# Designing a minibinder against a bacterial DUF3010 protein

An exposed strand edge poses a double chemical problem: its backbone needs hydrogen-bond partners, while the greasy and charged side chains around it each need suitable neighbors. Here a 63-residue minibinder faces such a site on a bacterial DUF3010 domain-containing protein. All structures and binding effects described are predicted, not measured.

Target sequence: MRICGVELKGGEAIISLLSYEGETFNVPSCRKVSFSIAQSASTEAIREFHFAFHKLMEDYKVDEIVIIEREQKGKLAGSATSFKLEAAIQLGDVPVTLLSPVAIKEQNKRNPPHVDFDTLDLKRFQQPAFEAAYAQQNRHIFGKA

Starting binder: SEVERRSEEVAQRYRRRGKRVKFAVFPLPDGGRSPNGYRTFIIEKADPDVEASFQQDLIAVVQ

Predicted complex (target, then binder):
């Protein structure tokens, strides 16, 4: 099963792919590390983002998307633009799961990846997206843990 | 350990063929203390043309 973890920050969607099969995790080579919108209010920009994002999901045979959940109100809330990106991702054919930062931390505390993140073929800013994907993989492996 | 030794031997076979492969082995407990630990591989990097075969060879080590 291949999961795309997603961190939404402003007009950017940062991603990390993670597969699990036969008791082996795999961090596959991926042609993109993020997607961004130059003009978040434009219908054309949102349509292009939706298409590009889901084209990558199709090309890499992604089975599930996991988005790090953000609050809608308060000083730590996600930006309006980031919620437009979230909706554009949700409109595709690939199932989307929203997973809170607390749920991600709790799951990964129970079953940590005993590897140094810097050994992975990922950029440092992809670590939250990786951790979301890893948490959801473990939820599937061990049931609704 | 025997699993770590055998899995390193698998990786060295690919490296002798000029392929870049990198992996780690770790326990994957269910969120509590595991009395025996489960050994799980993570492929950190593999040349695309050998990624699938390398994964299959690692899986065979623990079976």
């Amino acid at each position: 099963m291949r999961i795309c973890g997603v961190e939404l920050k402003g007009g950017e969607a940062i991603i990390s792919l993670l597969s699990y099969e036969g008791e082996t995790f795999n961090v596959p080579s991926c042609r993109k590390v993020s997607f961004s919108i130059a003009q978040s209010a434009s219908t054309e920009a949102i349509r292009e983002f939706h298409f590009a994002f889901h084209k990558l999901m199709e090309d890499y045979k992604v089975d599930e998307i996991v988005i790090i959940e953000r609050e809608q109100k308060g000083k730590l809330a996600g930006s309006a633009t980031s919620f437009k990106l979230e909706a554009a991702i949700q409109l595709g054919d690939v199932p989307v799961t929203l997973l809170s930062p607390v749920a991600i931390k709790e799951q990964n505390k129970r079953n940590p990846p005993h590897v140094d993140f810097d050994t992975l073929d990922l950029k440092r800013f992809q670590q939250p997206a990786f951790e979301a994907a890893y948490a959801q993989q473990n939820r599937h492996i061990f049931g609704k843990a | 350990s025997e699993v770590e030794r055998r899995s390193e031997e698998v990786a060295q076979r690919y490296r002798r063929r000029g392929k870049r492969v990198k992996f780690a082995v770790f326990p994957l407990p269910d969120g509590g203390r595991s009395p025996n630990g489960y050994r799980t591989f993570i492929i950190e990097k593999a040349d695309p043309d050998v990624e699938a075969s390398f994964q299959q060879d690692l899986i065979a080590v623990v079976q």

Initially, the binder's second strand pairs with the target backbone at Glu23, Phe25 and Val27, flanked by the binder's first strand, a loop and its second helix. Each variant is made from, and compared with, the current lead, meaning the best design so far.

## The strands and their connecting loop

What does Lys45Arg do on the second strand? The predicted effect is negative. Lysine only grazes target Asp121, and although arginine keeps the charge, the variant cannot be placed reliably. The contacts do not explain why.

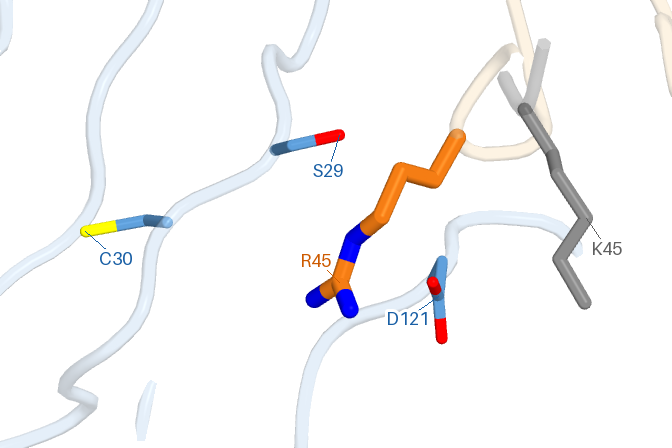
Lys45Arg near target Ser29 and Asp121, with the old side chain gray, the new one orange and target residues blue. Dashes in these pictures mark polar contacts in a single prediction; a bond that most other predictions lack is treated as absent in the text.

How does Phe26Pro fare on the first strand? It is predicted to diminish binding sharply. Phenylalanine rests against target Phe25, Pro113 and His114, whereas the variant has no dependable bound structure. Proline removes both the aromatic ring and a backbone hydrogen-bond donor, and either loss could matter.

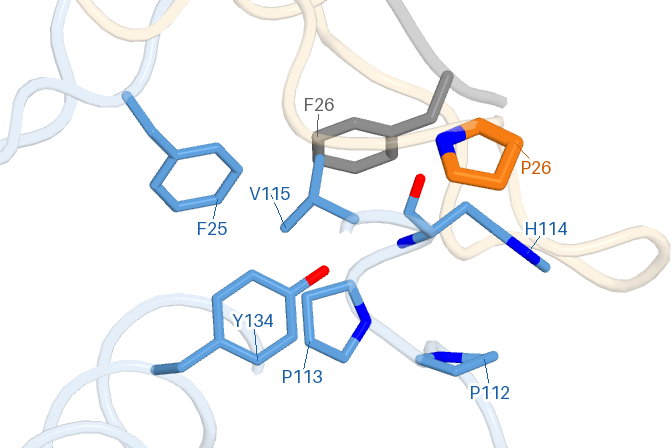
Phe26Pro overlaid on the earlier pose, near target Phe25, Pro113 and His114.

What about Leu28Asn in the loop? It is computed to be favorable and becomes the current lead. Leucine touches target Phe25 and Phe142, while asparagine keeps only Phe142. Binder Asp30 loses a hydrogen bond, but binder Ser34 and Glu51 gain bonds to target Glu23 and Ser29, respectively, so the benefit may be indirect.

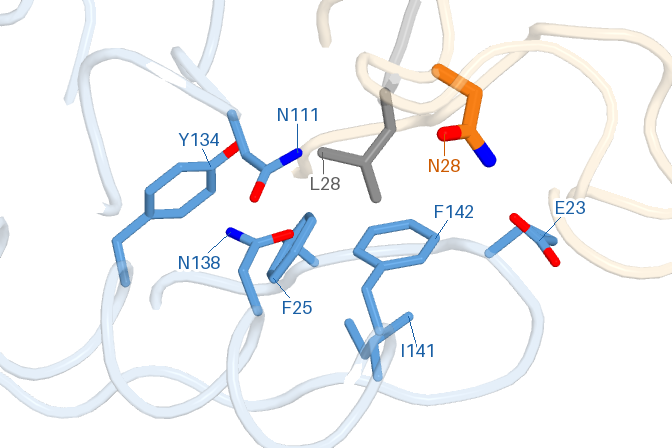
Leu28Asn beside target Phe25 and Phe142.

## The second helix and first strand

What happens with Lys45Arg/Val62Leu? The pair is predicted to boost binding, and both substitutions are carried forward. Position 45 contacts target Asp121 either way, while Leu62 on the helix reaches target Glu23, where valine had no steady contact. Binder Gln55 and Gln56 also gain hydrogen bonds. Leucine's longer reach may help, but this variant does not isolate it.

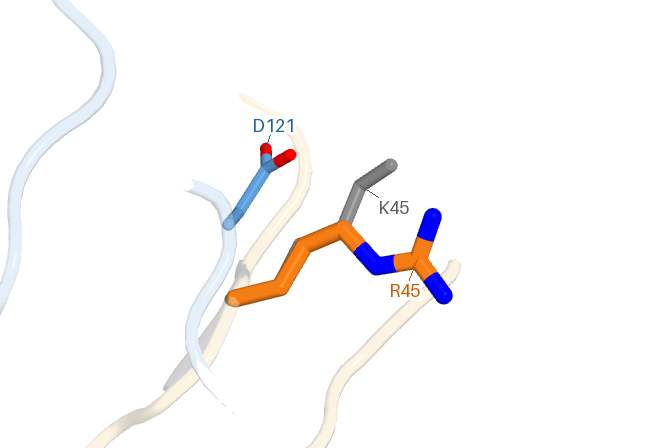
Lys45Arg beside target Asp121.

How does the helix respond to Glu51Gln? The variant is predicted to bind far worse. Glutamate hydrogen-bonds to target Asn26 and the backbone of target Ser29, but with glutamine no reliable complex emerges. As the two are similar in size, the charged carboxylate, a stronger hydrogen-bond acceptor, probably matters.

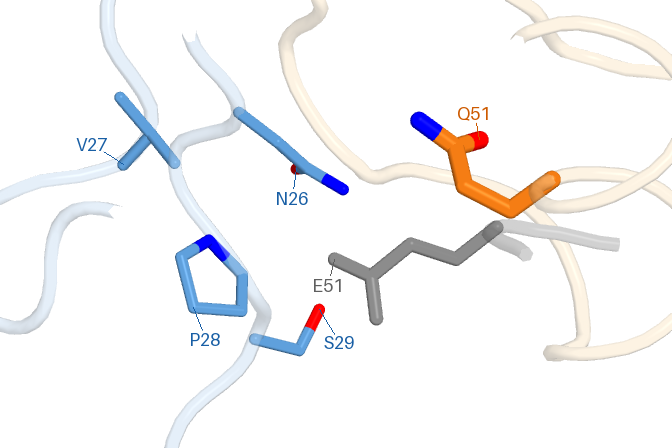
Glu51Gln near target Asn26, Pro28 and Ser29.

What does adding a hydroxyl through Phe26Tyr do? It is computed to be unfavorable. Tyrosine stays against target Pro113 and His114 and hydrogen-bonds to target Tyr134, but loses target Phe25. The new bond apparently does not repay the lost aromatic packing.

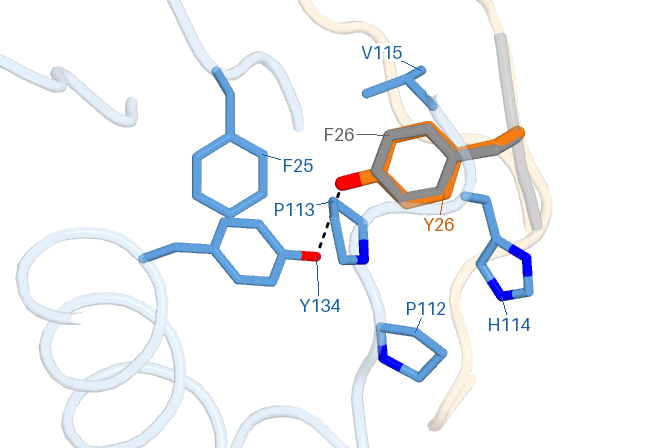
Phe26Tyr among target Phe25, Pro113, His114 and Tyr134.

## Around the target's turn and strand edge

What follows from Ser34Asp/Thr40Tyr, in the loop and second strand? The predicted effect is strongly negative. Position 34 loses its faint contact with target Glu23, and tyrosine merely brushes target Phe25, against which threonine packed. Binder Phe26 and Glu44 lose contacts too. Charge repulsion, excess bulk or both may be responsible.

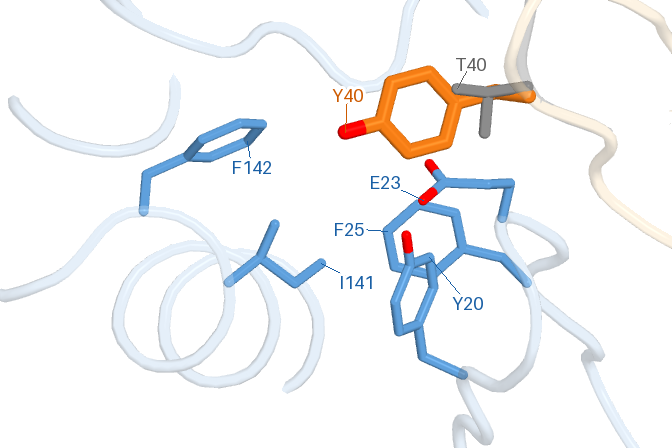
Thr40Tyr near target Glu23 and Phe25.

How does Arg33Val/Ile59His, in the loop and helix, compare? It is predicted to bind much worse. Valine gives up arginine's packing against target Phe142 and Ala145. Histidine trades isoleucine's contacts with target Glu21 and Gly22 for a glancing one with Thr24. Strand pairing also frays, and neither substitution can be blamed alone.

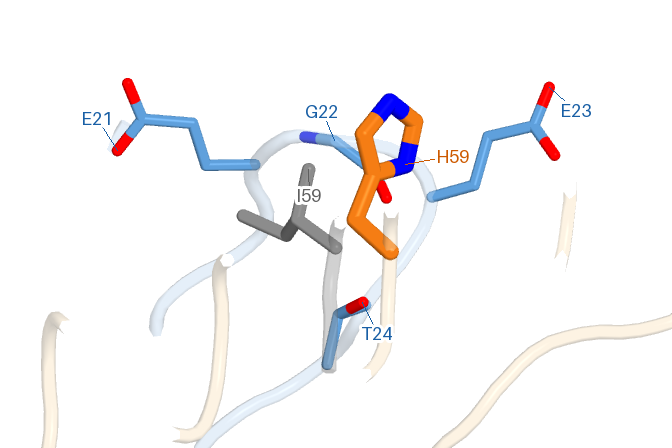
Ile59His beside target Glu21, Gly22 and Thr24.

What does Phe26Pro do in the current lead? It is again computed to be highly unfavorable. The ring that lay against target Phe25, Pro113 and His114 is gone and the binder's placement is uncertain, suggesting that the intervening substitutions cannot compensate.

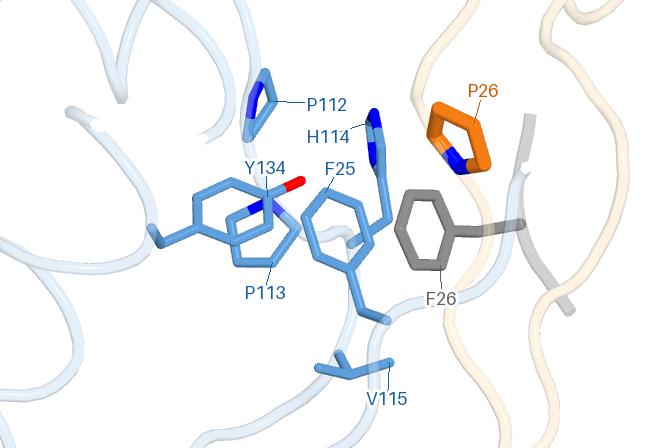
Phe26Pro superimposed on the earlier pose, beside target Phe25, Pro113 and His114.

And Ala24Leu, along the same strand? It is predicted to diminish binding greatly. Alanine lightly touches target Val115, and leucine yields no trustworthy arrangement. A light contact need not mean spare room, and the larger side chain may crowd the interface.

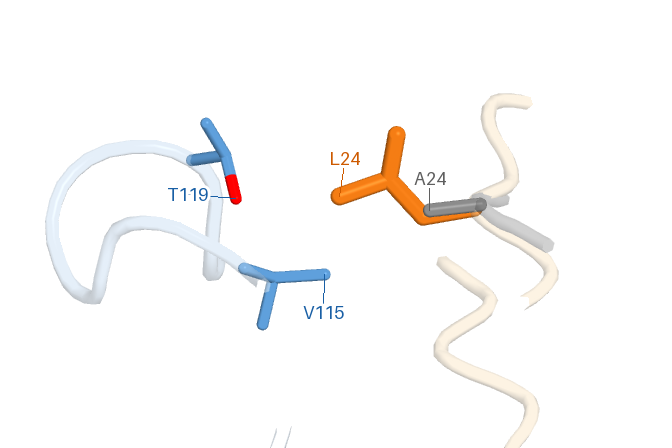
Ala24Leu overlaid on the earlier pose, near target Val115 and Thr119.

Where does Phe26Thr leave the design? It is predicted to bind worse. Threonine keeps target His114 but loses target Phe25 and Pro113. It generally suits strands, which may explain why it costs less than proline, yet it cannot cover the surface that a ring does.

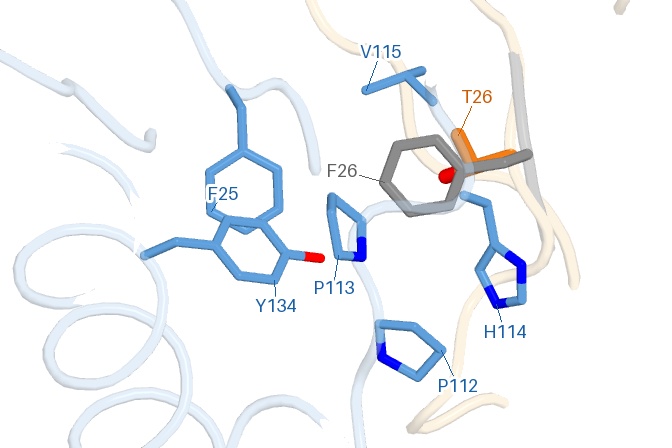
Phe26Thr near target Phe25, Pro113 and His114.

What comes of Thr40Lys? The predicted effect is roughly neutral, and the current lead stays. Packing moves from target Phe25 to target Tyr20 and Glu23, apparently an even trade. Flexible lysine may fit more easily than tyrosine, though tyrosine was not tried alone.

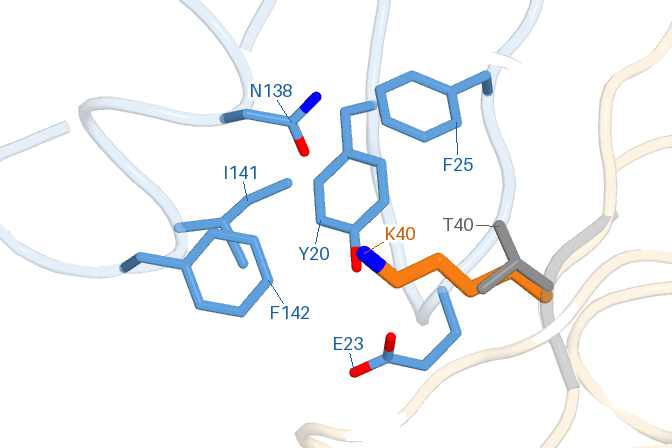
Thr40Lys among target Tyr20, Glu23 and Phe25.

## The loop and the helix tip

How does Arg33Pro/Leu62Ser turn out? It is computed to be very unfavorable. Proline touches target Ile141 in place of Phe142 and Ala145, while serine loses leucine's contact with target Glu23. Binder Phe41 also loses its backbone bond to that glutamate, so the changes may loosen the strand pairing.

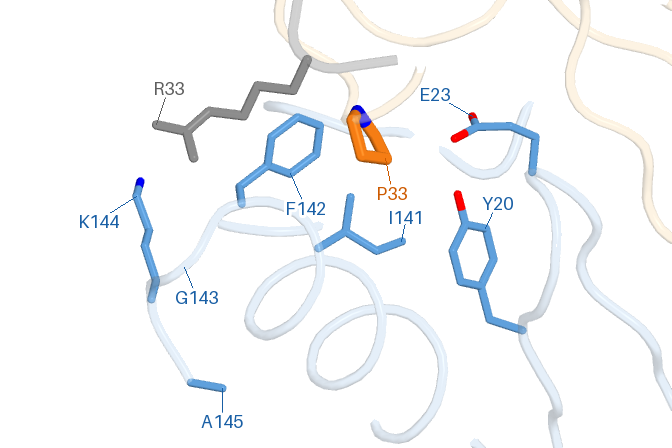
Arg33Pro near target Ile141, Phe142 and Ala145.

What if the loop takes Pro29Leu/Arg33Leu? The pair is predicted to diminish binding severely. Pro29 has no steady target contact, Arg33 lies against target Phe142 and Ala145, and the variant cannot be positioned with confidence. Either lost loop rigidity or lost arginine packing could contribute.

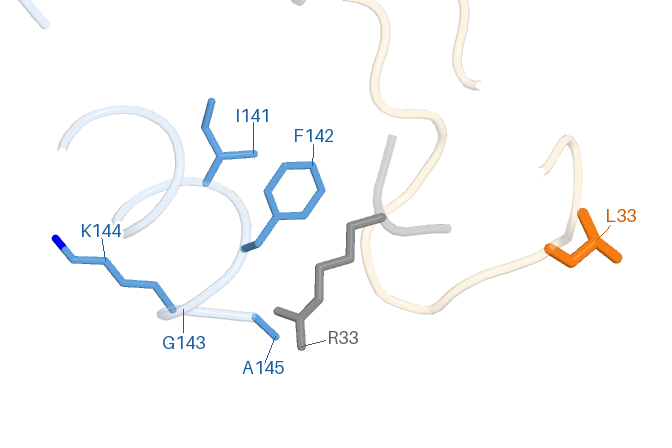
Arg33Leu overlaid on the earlier pose, near target Phe142 and Ala145.

What about Pro29His/Arg39Asn, also in the loop? The predicted effect is large and negative. Of the original pair, only Arg39 even skims the target, at Glu23, yet the variant has no reliable placement. Direct contacts explain little, though loop shape may be involved.

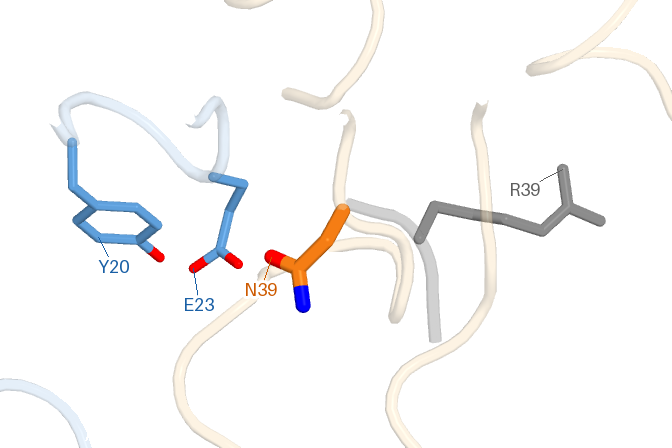
Arg39Asn superimposed on the earlier pose, beside target Tyr20 and Glu23.

What does Leu62Asn do at the helix tip? The variant is predicted to bind far worse. Asparagine loses the packing against target Glu23, and a new contact between binder Phe26 and target Val115 does not make up for it. This single substitution supports a role for leucine, perhaps in covering the glutamate's nonpolar stem.

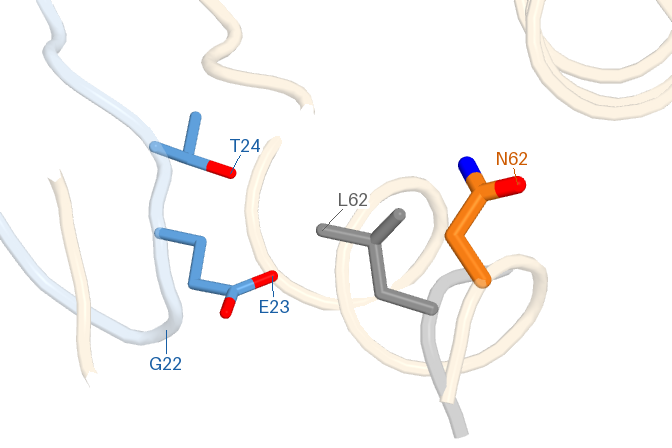
Leu62Asn near target Gly22, Glu23 and Thr24.

## The paired strand and its neighbors

How does Ile43His/Glu51Ile fare? It is computed to be strongly unfavorable. Binder Ile43 pairs with the target backbone at Phe25 and Val27, and binder Glu51 bonds to target Asn26 and Ser29. With both replaced, no convincing complex forms. Losing the carboxylate might suffice, given Glu51Gln, so histidine's share is unknown.

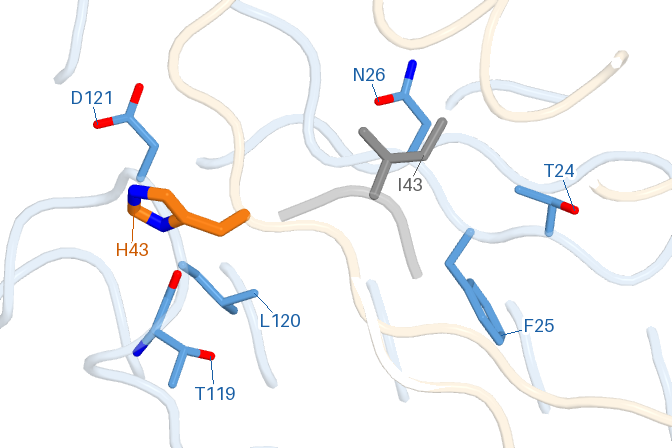
Ile43His overlaid on the earlier pose, near target Thr24, Phe25 and Asn26.

What results from Asn28Leu/Ser34Arg? The pair is predicted to diminish binding substantially. Position 28 only grazes target Glu23 either way, while arginine turns serine's faint contact there into a salt bridge and reaches target Phe142. However, the binder shifts, and its Phe26 and Thr40 both leave target Phe25. The salt bridge seems not to offset that loss.

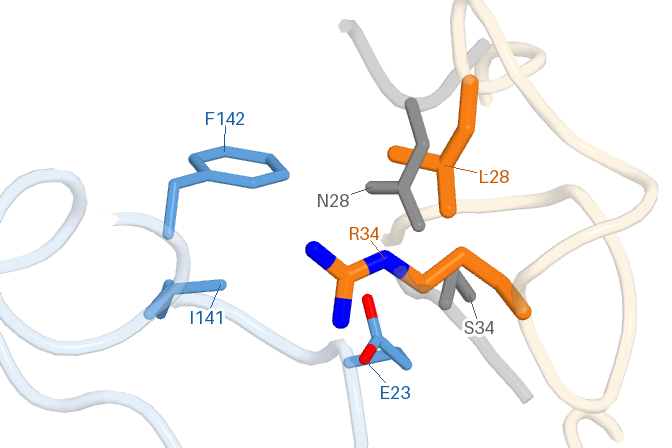
Asn28Leu/Ser34Arg near target Glu23, Ile141 and Phe142.

What does Glu44Phe do on the second strand? It is predicted to boost binding greatly and becomes the current lead. Glutamate contacted target Thr119, Leu120 and Asp121. Phenylalanine instead packs against target Phe25 and Asn26, and takes over the backbone bonds to target Phe25 and Val27 from binder Ile43.

The strand pairing thus slips by one residue. Binder Ile42 now pairs with target Glu23 and Phe25, and binder Phe41 and Ile43 face largely hydrophobic patches. Binder Phe26 exchanges target His114 for Val115, while binder Lys22 gains a salt bridge to target Asp121. The benefit probably comes from this whole rearrangement.

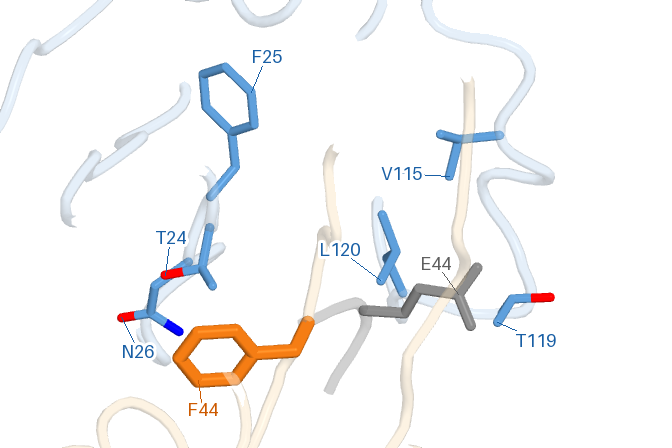
Glu44Phe with target Phe25, Asn26, Thr119 and Leu120.

## The whole interface

The best design overall carries Leu28Asn/Glu44Phe/Lys45Arg/Val62Leu. It is predicted to bind far better than the start, with a confidently modelled interface.

Its sequence: SEVERRSEEVAQRYRRRGKRVKFAVFPNPDGGRSPNGYRTFIIFRADPDVEASFQQDLIAVLQ

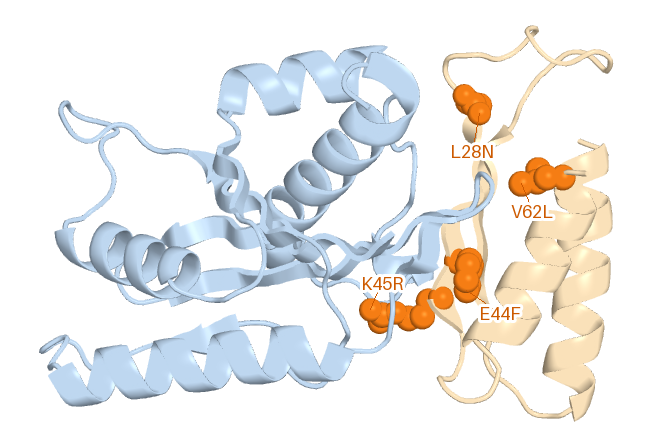
The final complex, with the target pale blue, the binder pale orange and side chains that differ from the start as orange spheres.

The predictions favor a binder strand that pairs with the target edge through positions 42 and 44, supported by large hydrophobic side chains. Binder Phe41 covers target Tyr20, Phe25 and Phe142, and binder Phe44 lies against target Phe25 and Asn26. Binder Ile43 nestles among target Phe25, Val27, Val115, Leu120 and Phe130.

Around this core, the modelled interface pairs complementary charges. Binder Lys22 and Arg45 sit by target Asp121, and the carboxylate of binder Glu51 ends up bridging to target Arg2. Nonpolar Ile59 and Leu62 on the binder cover the target's turn, and the binder loop does better with asparagine than leucine at 28.

The predictions also favor keeping binder Phe26 over tyrosine, threonine or proline, and avoiding bulk at 24, a neutral residue at 51 or a small polar one at 62. Replacing binder Pro29 or Arg33 looks risky, although each was changed only in pairs. These cautions all come from before the strand slipped, so they may not all carry over to the final arrangement.